Mutating a helical minibinder against a DUF1795 protein

A leucine on a strand offers its hydrophobic side chain at the binding site of the target, a DUF1795 domain-containing protein from a Planctomycetaceae bacterium. Around it lie several loops and a helix bearing a lysine and an arginine. The binder is a 66-residue minibinder. All structures and changes in binding described here are predictions, not measurements.

Target sequence: MVATRSRKSVTRRTGAVVVSLVVLAAGCDSRPSAPALRDSAVYTNEDAGLKFLVPTGWTCSASAVLPSQIEREIVLAQWRMRTPVQGASVEILCFDKEQRFDLHRYHSGPSHGSKQWNSQTDPAEITINGNSATRLTYVAEISGTEMRKHVVCFRRGLRVFSFIGLFYDNDEKAEQQLQRALDSIQWQG

Starting design: MSRKEFLKKLDEIQDDVDDIRYDLEYIEYQHEDPKNALTPEESKIIAEMKDILDKMEEKLEELRKL

Structure prediction before any mutation:
């Protein structure tokens, strides 16, 4: 009848061993550390498989999944642009498409303070880094100012990702910055 | 030149600084793959160029406040 008393002591020491195992697990990260997010200029959304270089001077106003005012829309991110003309912004939407989904009908509707966006050009099918996309360009008057809504939509399986620039109609710098971001897109997965 | 025109010119210079910084960052972005990585010397020189741009931005802000 010798064995029973040492078990209690071992159990208390085992608690310290558990702490050591937690430390070992924390030290065994299965991935190399990401470079210090250089590094924060690169937008990465692994769930969406989306990566791109954020243009200089863009100020992030949202970088997480946000409720949209439209059902089934998810706002992935929003920025304000730095341009000589104030008021330029960009956002990324993600949404599931319905059967026979009409991108024009979807994007010409109420948004950003206008009840309707008028087509500036016909929808254009384009290719960006080997990925098919649809470009839609709209204008509307908002508070006495003519604004442009520049949309580039990527279809990825059952999802649509829309990059939406909102800026003054003749803000060529905002349009250039949006195009730079689009040209840097890498789709993963 | 009026104060308004002066400040607008400074905004144009800031825009040029932003363009140069973006191009440097785009070079780094395009060489993220280890198979095509920048050499340590190349990365160091690009970082030094960005430090110069930071100093230019500091001077632009000083001018705006005068």
């Amino acid at each position: 009848m010798v064995a029973t008393r040492s078990r209690k002591s071992v159990t208390r020491r085992t608690g310290a061993v558990v702490v050591s195992l937690v430390v070992l697990a924390a030290g065994c990260d299965s991935r190399p550390s990401a470079p210090a997010l250089r590094d924060s200029a690169v937008y990465t959304n692994e769930d969406a498989g989306l990566k791109f270089l954020v243009p200089t001077g863009w100020t992030c106003s949202a970088s997480a999944v946000l409720p949209s005012q439209i059902e089934r829309e998810i706002v992935l991110a929003q920025w304000r642009m730095r341009t000589p003309v104030q008021g330029a912004s960009v956002e990324i939407l993600c949404f599931d498409k319905e059967q026979r989904f009409d991108l024009h009908r979807y994007h010409s509707g109420p948004s950003h303070g206008s009840k309707q966006w008028n087509s500036q050009t016909d929808p254009a099918e384009i290719t960006i880094n080997g990925n098919s996309a649809t470009r839609l360009t709209y204008v509307a008057e908002i508070s006495g100012t003519e604004m442009r809504k520049h949309v580039v939509c990527f279809r990825r399986g059952l999802r649509v990702f829309s990059f939406i620039g909102l800026f003054y109609d003749n803000d060529e710098k905002a349009e250039q910055q949006l195009q730079r971001a689009l040209d840097s897109i890498q789709w993963q997965g | 030149m009026s104060r308004k025109e002066f400040l607008k010119k400074l905004d144009e210079i800031q825009d040029d600084v932003d363009d140069i910084r973006y191009d440097l960052e785009y070079i780094e972005y395009q060489h993220e793959d280890p198979k095509n990585a920048l050499t340590p010397e190349e990365s160091k020189i690009i970082a030094e160029m960005k430090d110069i741009l930071d100093k230019m931005e500091e001077k632009l802000e000083e001018l705006r406040k005068l």

The binder presents its first helix to this surface. Its Y22, E25, Y26 and Y29 gather around the leucine, target L53. Earlier in the helix, D15 and D19 form salt bridges with target K173, D19 also reaches target R180, and D18 pairs with target R82. Each mutant is made from, and compared with, the working design, meaning the best one so far.

1. Q14E+E25N changes two first-helix residues: Q14 rests against target R82, and E25 against target L53. Predicted binding is reduced. E14 forms a salt bridge with R82 and N25 still meets L53, so the contacts offer no clear explanation, and either mutation could be responsible.

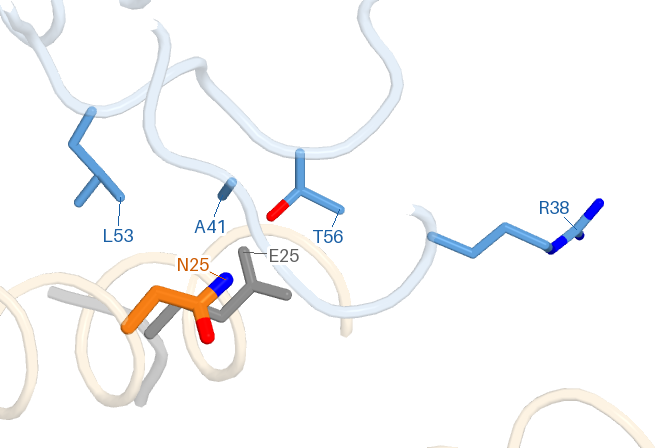
E25N with target R38, A41, L53 and T56; in the close-ups, the old side chain is gray, the new one orange and target residues blue. Only one of the repeated predictions is pictured each time, with dashes for its possible hydrogen bonds; the description keeps to bonds found in a majority of the models.

2. E57Q removes a charge from the second helix, where E57 only grazes target R82. Predicted binding is essentially unchanged. Q57 makes the same glancing contact, probably too marginal for its charge to matter.

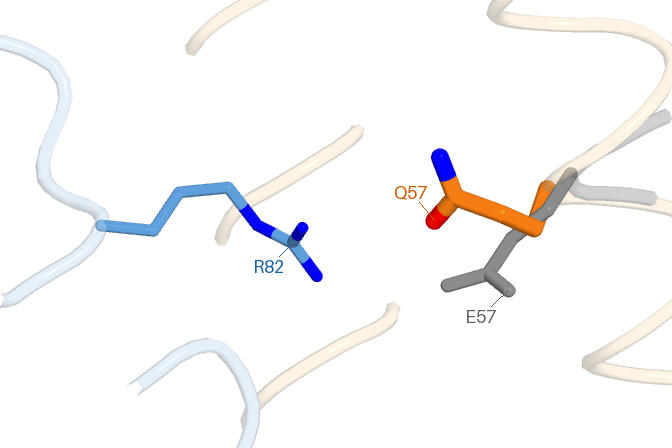
E57Q shown with target R82.

3. D15P+E32L removes two first-helix salt bridges, from D15 to target K173 and from E32 to target K51. Predicted affinity rises, and this becomes the working design. P15 nestles against target T83, P84 and K173, while L32 finds no lasting partner. Binder D16 picks up a salt bridge to K173 and D19 engages target R180 more closely, although E25 leaves target L53 and Y29 leaves K51. A nonpolar contact with the loop may explain the gain, but neither mutation is tested alone.

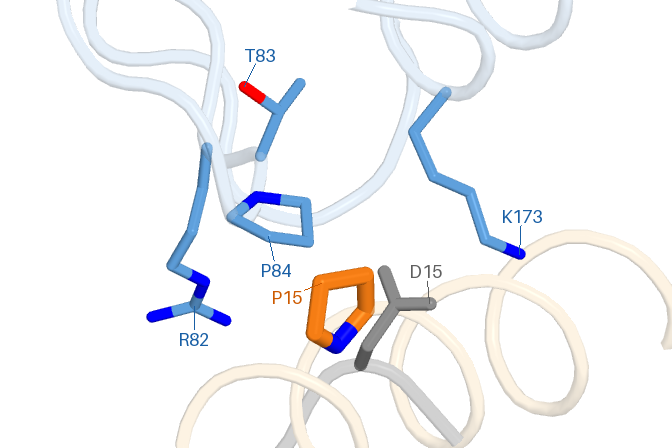
D15P among target R82, T83, P84 and K173.

4. D11E lengthens a first-helix acid that just brushes target P84. There is no real change in predicted affinity. E11 makes no more of the contact, suggesting that this position lies at the fringe of the site.

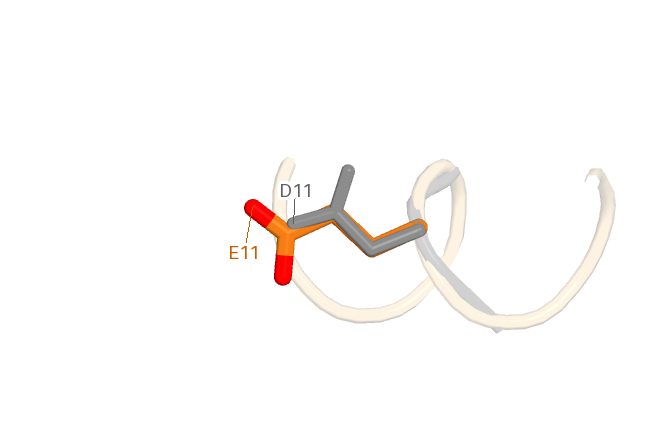
D11E, with the old binder laid onto the new pose and no target residue near enough to draw.

5. D19P+D23S replaces two acids facing the target helix. D19 pairs with target K173 and meets target R180 through packing and a backbone hydrogen bond, while D23 forms a salt bridge with R180. Predicted binding stays about the same. In a shifted pose, P19 scarcely reaches R180 and S23 has no stable contact, but binder Y26 gains a hydrogen bond to the backbone of target D183. Either these salt bridges contribute little or the new pose compensates.

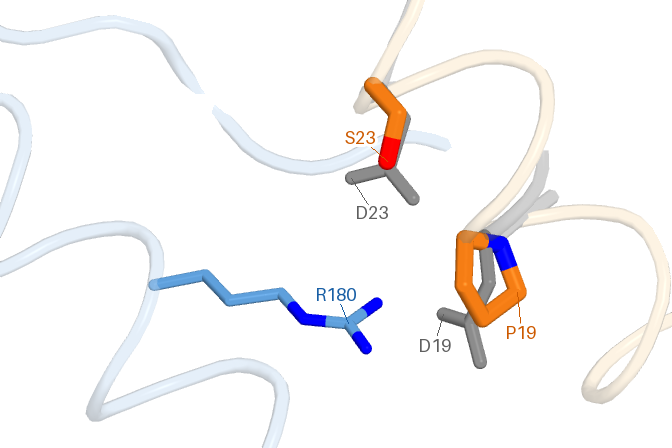
D19P+D23S with target R180, the old binder laid onto the new pose.

6. P15V exchanges the proline lying against target T83, P84 and K173. Predicted binding is improved, and V15 joins L32 in the working design. Valine keeps the same partners, and binder Y29 now reaches target L37. Valine probably preserves the nonpolar fit while restoring the backbone NH that proline cannot supply to a helix.

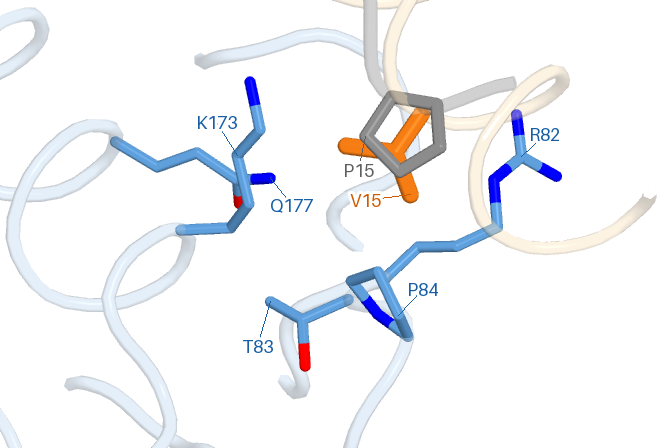
P15V among target R82, T83, P84, K173 and Q177.

7. E25S shortens a side chain that now leans on target L37. Predicted affinity holds roughly level, so E25 stays. The pose moves: S25 hydrogen-bonds to target S40, binder D51 pairs with target R38, and binder Y29 loses L37. These exchanges may simply cancel.

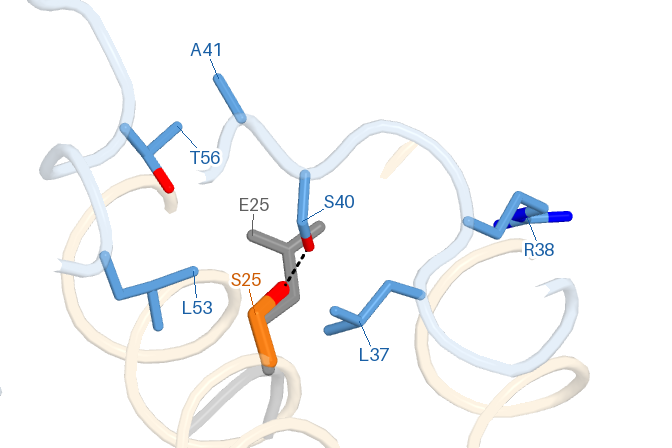
E25S with target L37, R38, S40, A41, L53 and T56.

8. D18G+Y22M alters the middle of the first helix. D18 sits against target T56, bonds to it through the backbone and pairs with target R82. Y22 lies across target L53, V54, P55 and R180, hydrogen-bonding to the backbones of L53 and R180. Predicted affinity falls sharply. The binder shifts, G18 retains only the backbone bond, and M22 loses V54 and the hydrogen bonds. Lost polar anchoring and glycine's poor helix propensity could both contribute.

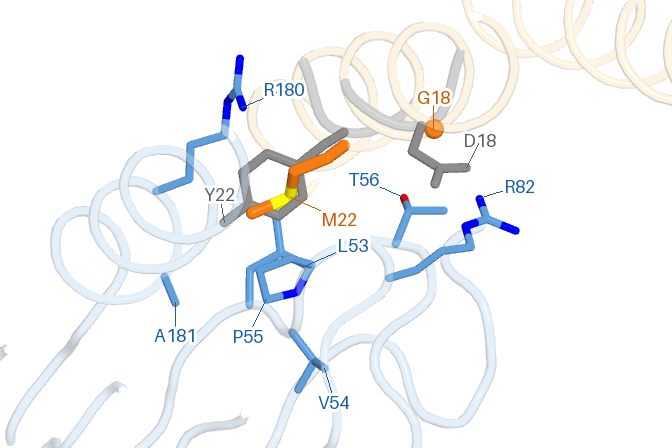
D18G+Y22M with target L53, V54, P55, T56, R82, R180 and A181.

9. D18E adds one methylene to the acid that engages target T56 and R82. Predicted binding is greatly reduced. E18 keeps both partners, salt bridge included, but the pose shifts and binder Q14 comes away from R82. The contacts hardly account for so large a loss. Possibly the longer side chain can place its charge only by displacing the helix.

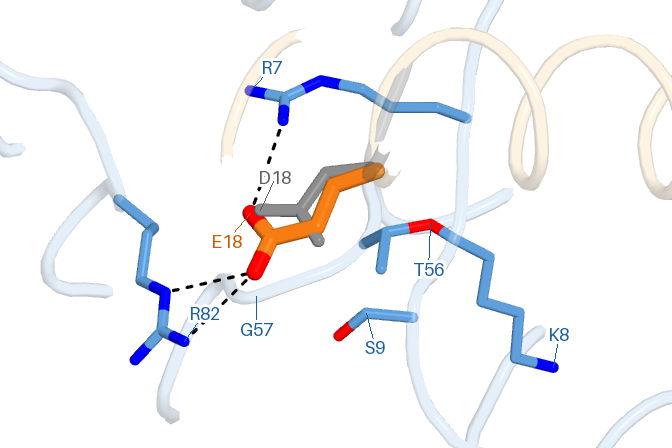
D18E with target R7, K8, S9, T56, G57 and R82, the old binder laid onto the new pose.

10. Y29T replaces a tyrosine that lies among target L37, V42, F52, L53, S184 and Q186 and hydrogen-bonds to the S184 backbone. The result is a steep fall in predicted affinity. In the altered pose T29 touches only target L21 and L53, and binder R21 leaves target T56. Threonine is presumably too short to fill the space or reach S184.

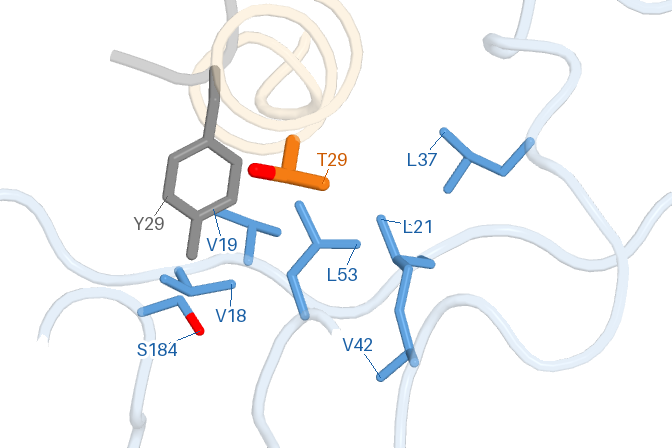
Y29T with target V18, V19, L21, L37, V42, L53 and S184.

11. Y26W enlarges the ring resting on target L53 and S184. Predicted binding is about unchanged. W26 keeps those partners and adds target D183, while binder D19 loses its salt bridge, and Y22 its hydrogen bond, to target R180. There seems to be room for a larger aromatic, without net benefit.

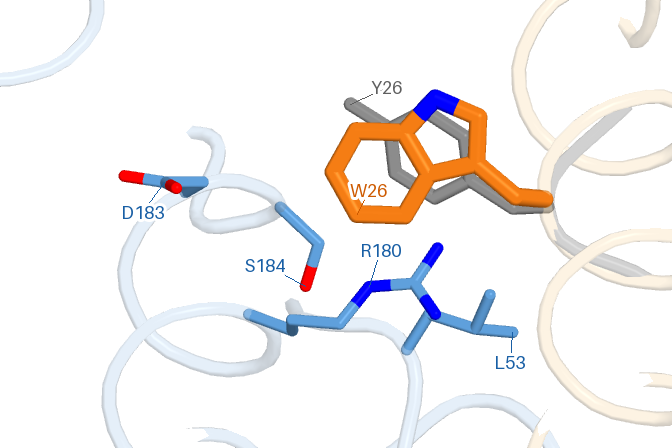
Y26W with target L53, R180, D183 and S184, the old binder laid onto the new pose.

12. Y22H puts a smaller, more polar ring where tyrosine spans target L53, V54, P55 and R180. Predicted affinity falls. H22 loses V54 and the hydrogen bonds to the target backbone, the pose changes, and binder D18 loses its bond to target T56. New contacts from binder E25 and K50 do not make up the difference. Tyrosine's reach and hydrogen bonding appear to help seat the helix.

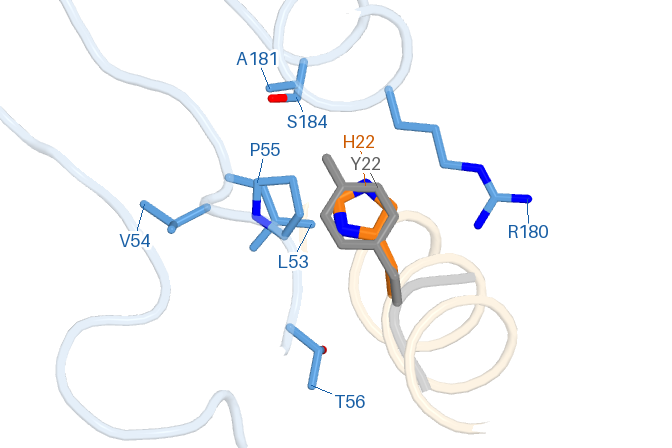
Y22H with target L53, V54, P55, T56, R180, A181 and S184.

13. D23S+E28Q neutralizes D23, which pairs with target R180, and E28, which touches target L37 late in the first helix. Predicted binding is much as before. S23 hydrogen-bonds to R180 and Q28 to the backbone of target A36, while binder D19 loses its bridge to R180. Neutral polar groups appear adequate here.

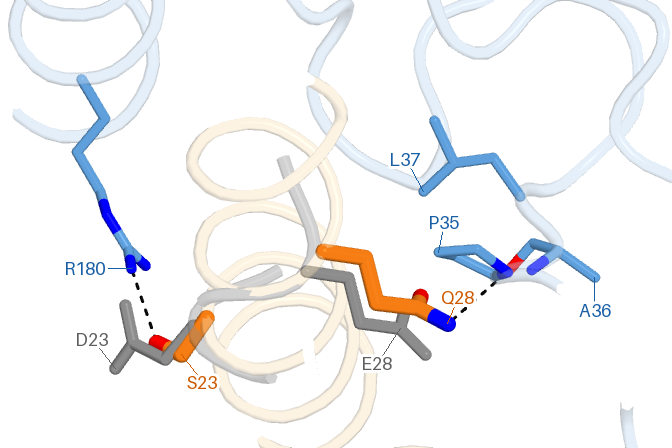
D23S+E28Q with target P35, A36, L37 and R180.

14. L32V trims a residue near the end of the first helix that has no persistent target partner. This leaves predicted affinity practically unchanged. V32 is equally unengaged, which probably explains the indifference.

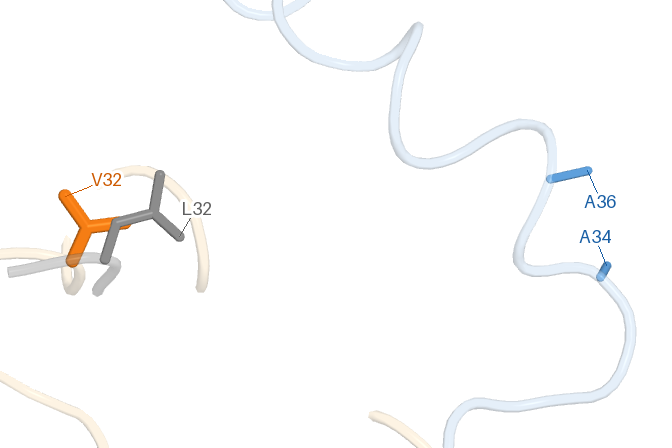
L32V shown with target A34 and A36.

15. D11H+Y29K changes D11, now lightly touching target Q86, and the tyrosine lodged among target L37, V42, F52, L53, S184 and Q186. Predicted binding is severely reduced. The binder can no longer be placed reliably, so new contacts cannot be assigned. Given Y29T, replacing the ring with a flexible, charged chain is the likelier cause, though D11H may contribute.

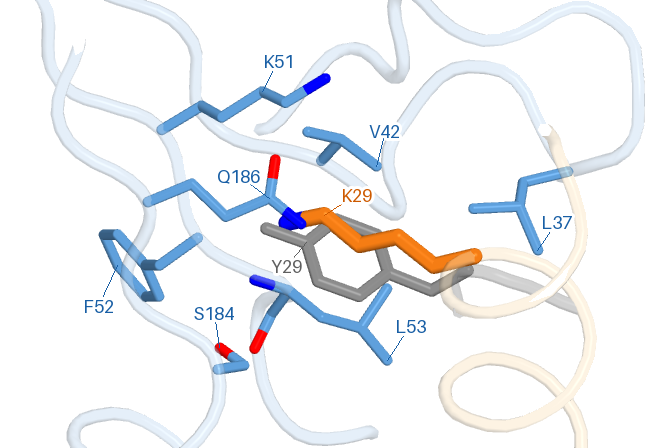
Y29K with target L37, V42, K51, F52, L53, S184 and Q186, the mutant laid onto the earlier design's pose.

16. Y22F+E28L removes the hydroxyl through which Y22 bonds to the backbones of target L53 and R180, and replaces the acid beside target L37. Predicted affinity falls a long way. F22 keeps the ring's packing partners without the hydrogen bonds, L28 meets target P35 and L37, and the binder shifts. A role for the hydroxyl would fit the methionine and histidine mutants, but E28L may share the blame.

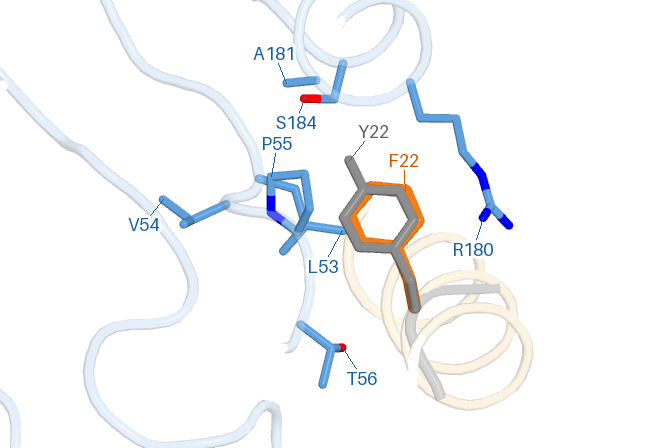
Y22F with target L53, V54, P55, T56, R180, A181 and S184.

17. E28Y puts an aromatic ring in place of the glutamate against target L37. Predicted binding is reduced. Y28 spreads over target A34, P35 and L37, and binder E25 and K50 gain loop contacts, while binder Y29 loses L37. That loss is tolerated in other mutants, so it is an incomplete explanation. This position may prefer a smaller polar side chain, and extra contacts evidently need not help.

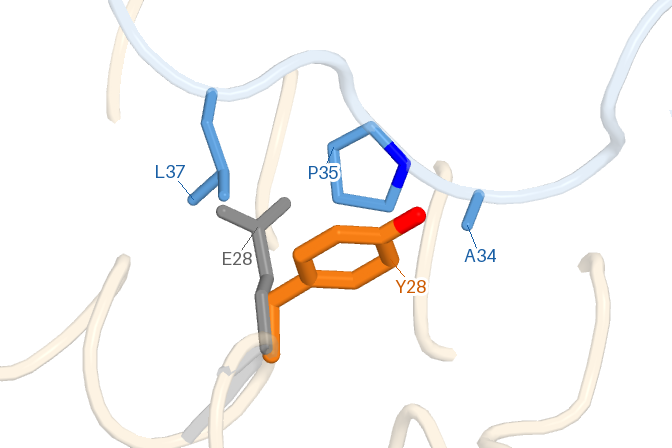
E28Y with target A34, P35 and L37, the old binder laid onto the new pose.

The best design overall is mutant 6, which differs from the start by D15V+E32L. Its predicted binding is greatly improved over the starting design, and its interface is modelled with confidence.

Final design: MSRKEFLKKLDEIQVDVDDIRYDLEYIEYQHLDPKNALTPEESKIIAEMKDILDKMEEKLEELRKL

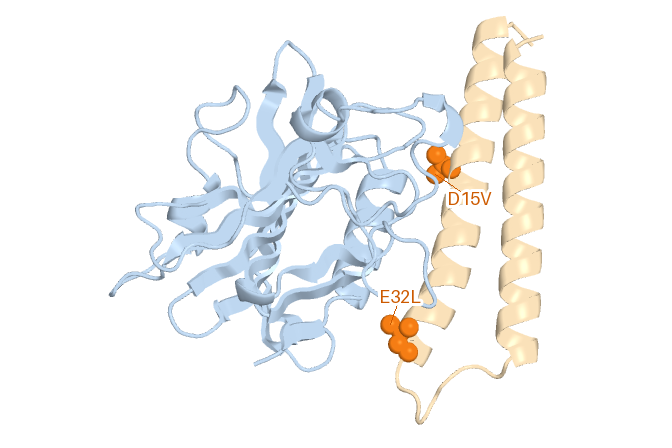
The final complex, with the target pale blue, the binder pale orange and the side chains of D15V+E32L as orange spheres.

The predictions favor a helix that lays two tyrosines against target L53. Binder Y29 fills the space by target V42, F52 and S184, binder Y22 covers target V54, P55 and R180, and both hydrogen-bond to the target backbone. Binder position 18 is best as aspartate, facing target T56 and R82, where even glutamate is costly. At position 15, a small nonpolar side chain suits target T83, P84 and K173, with valine ahead of proline.

Elsewhere there is more latitude. Binder position 26 accepts tryptophan, the acids at 19 and 23 can be replaced, 25 tolerates serine, and conservative mutations at 11, 32 and 57 make little predicted difference. The changes to avoid, on these predictions, are replacing Y22 or Y29, altering the length of D18, and putting a bulky hydrophobic or aromatic side chain at position 28.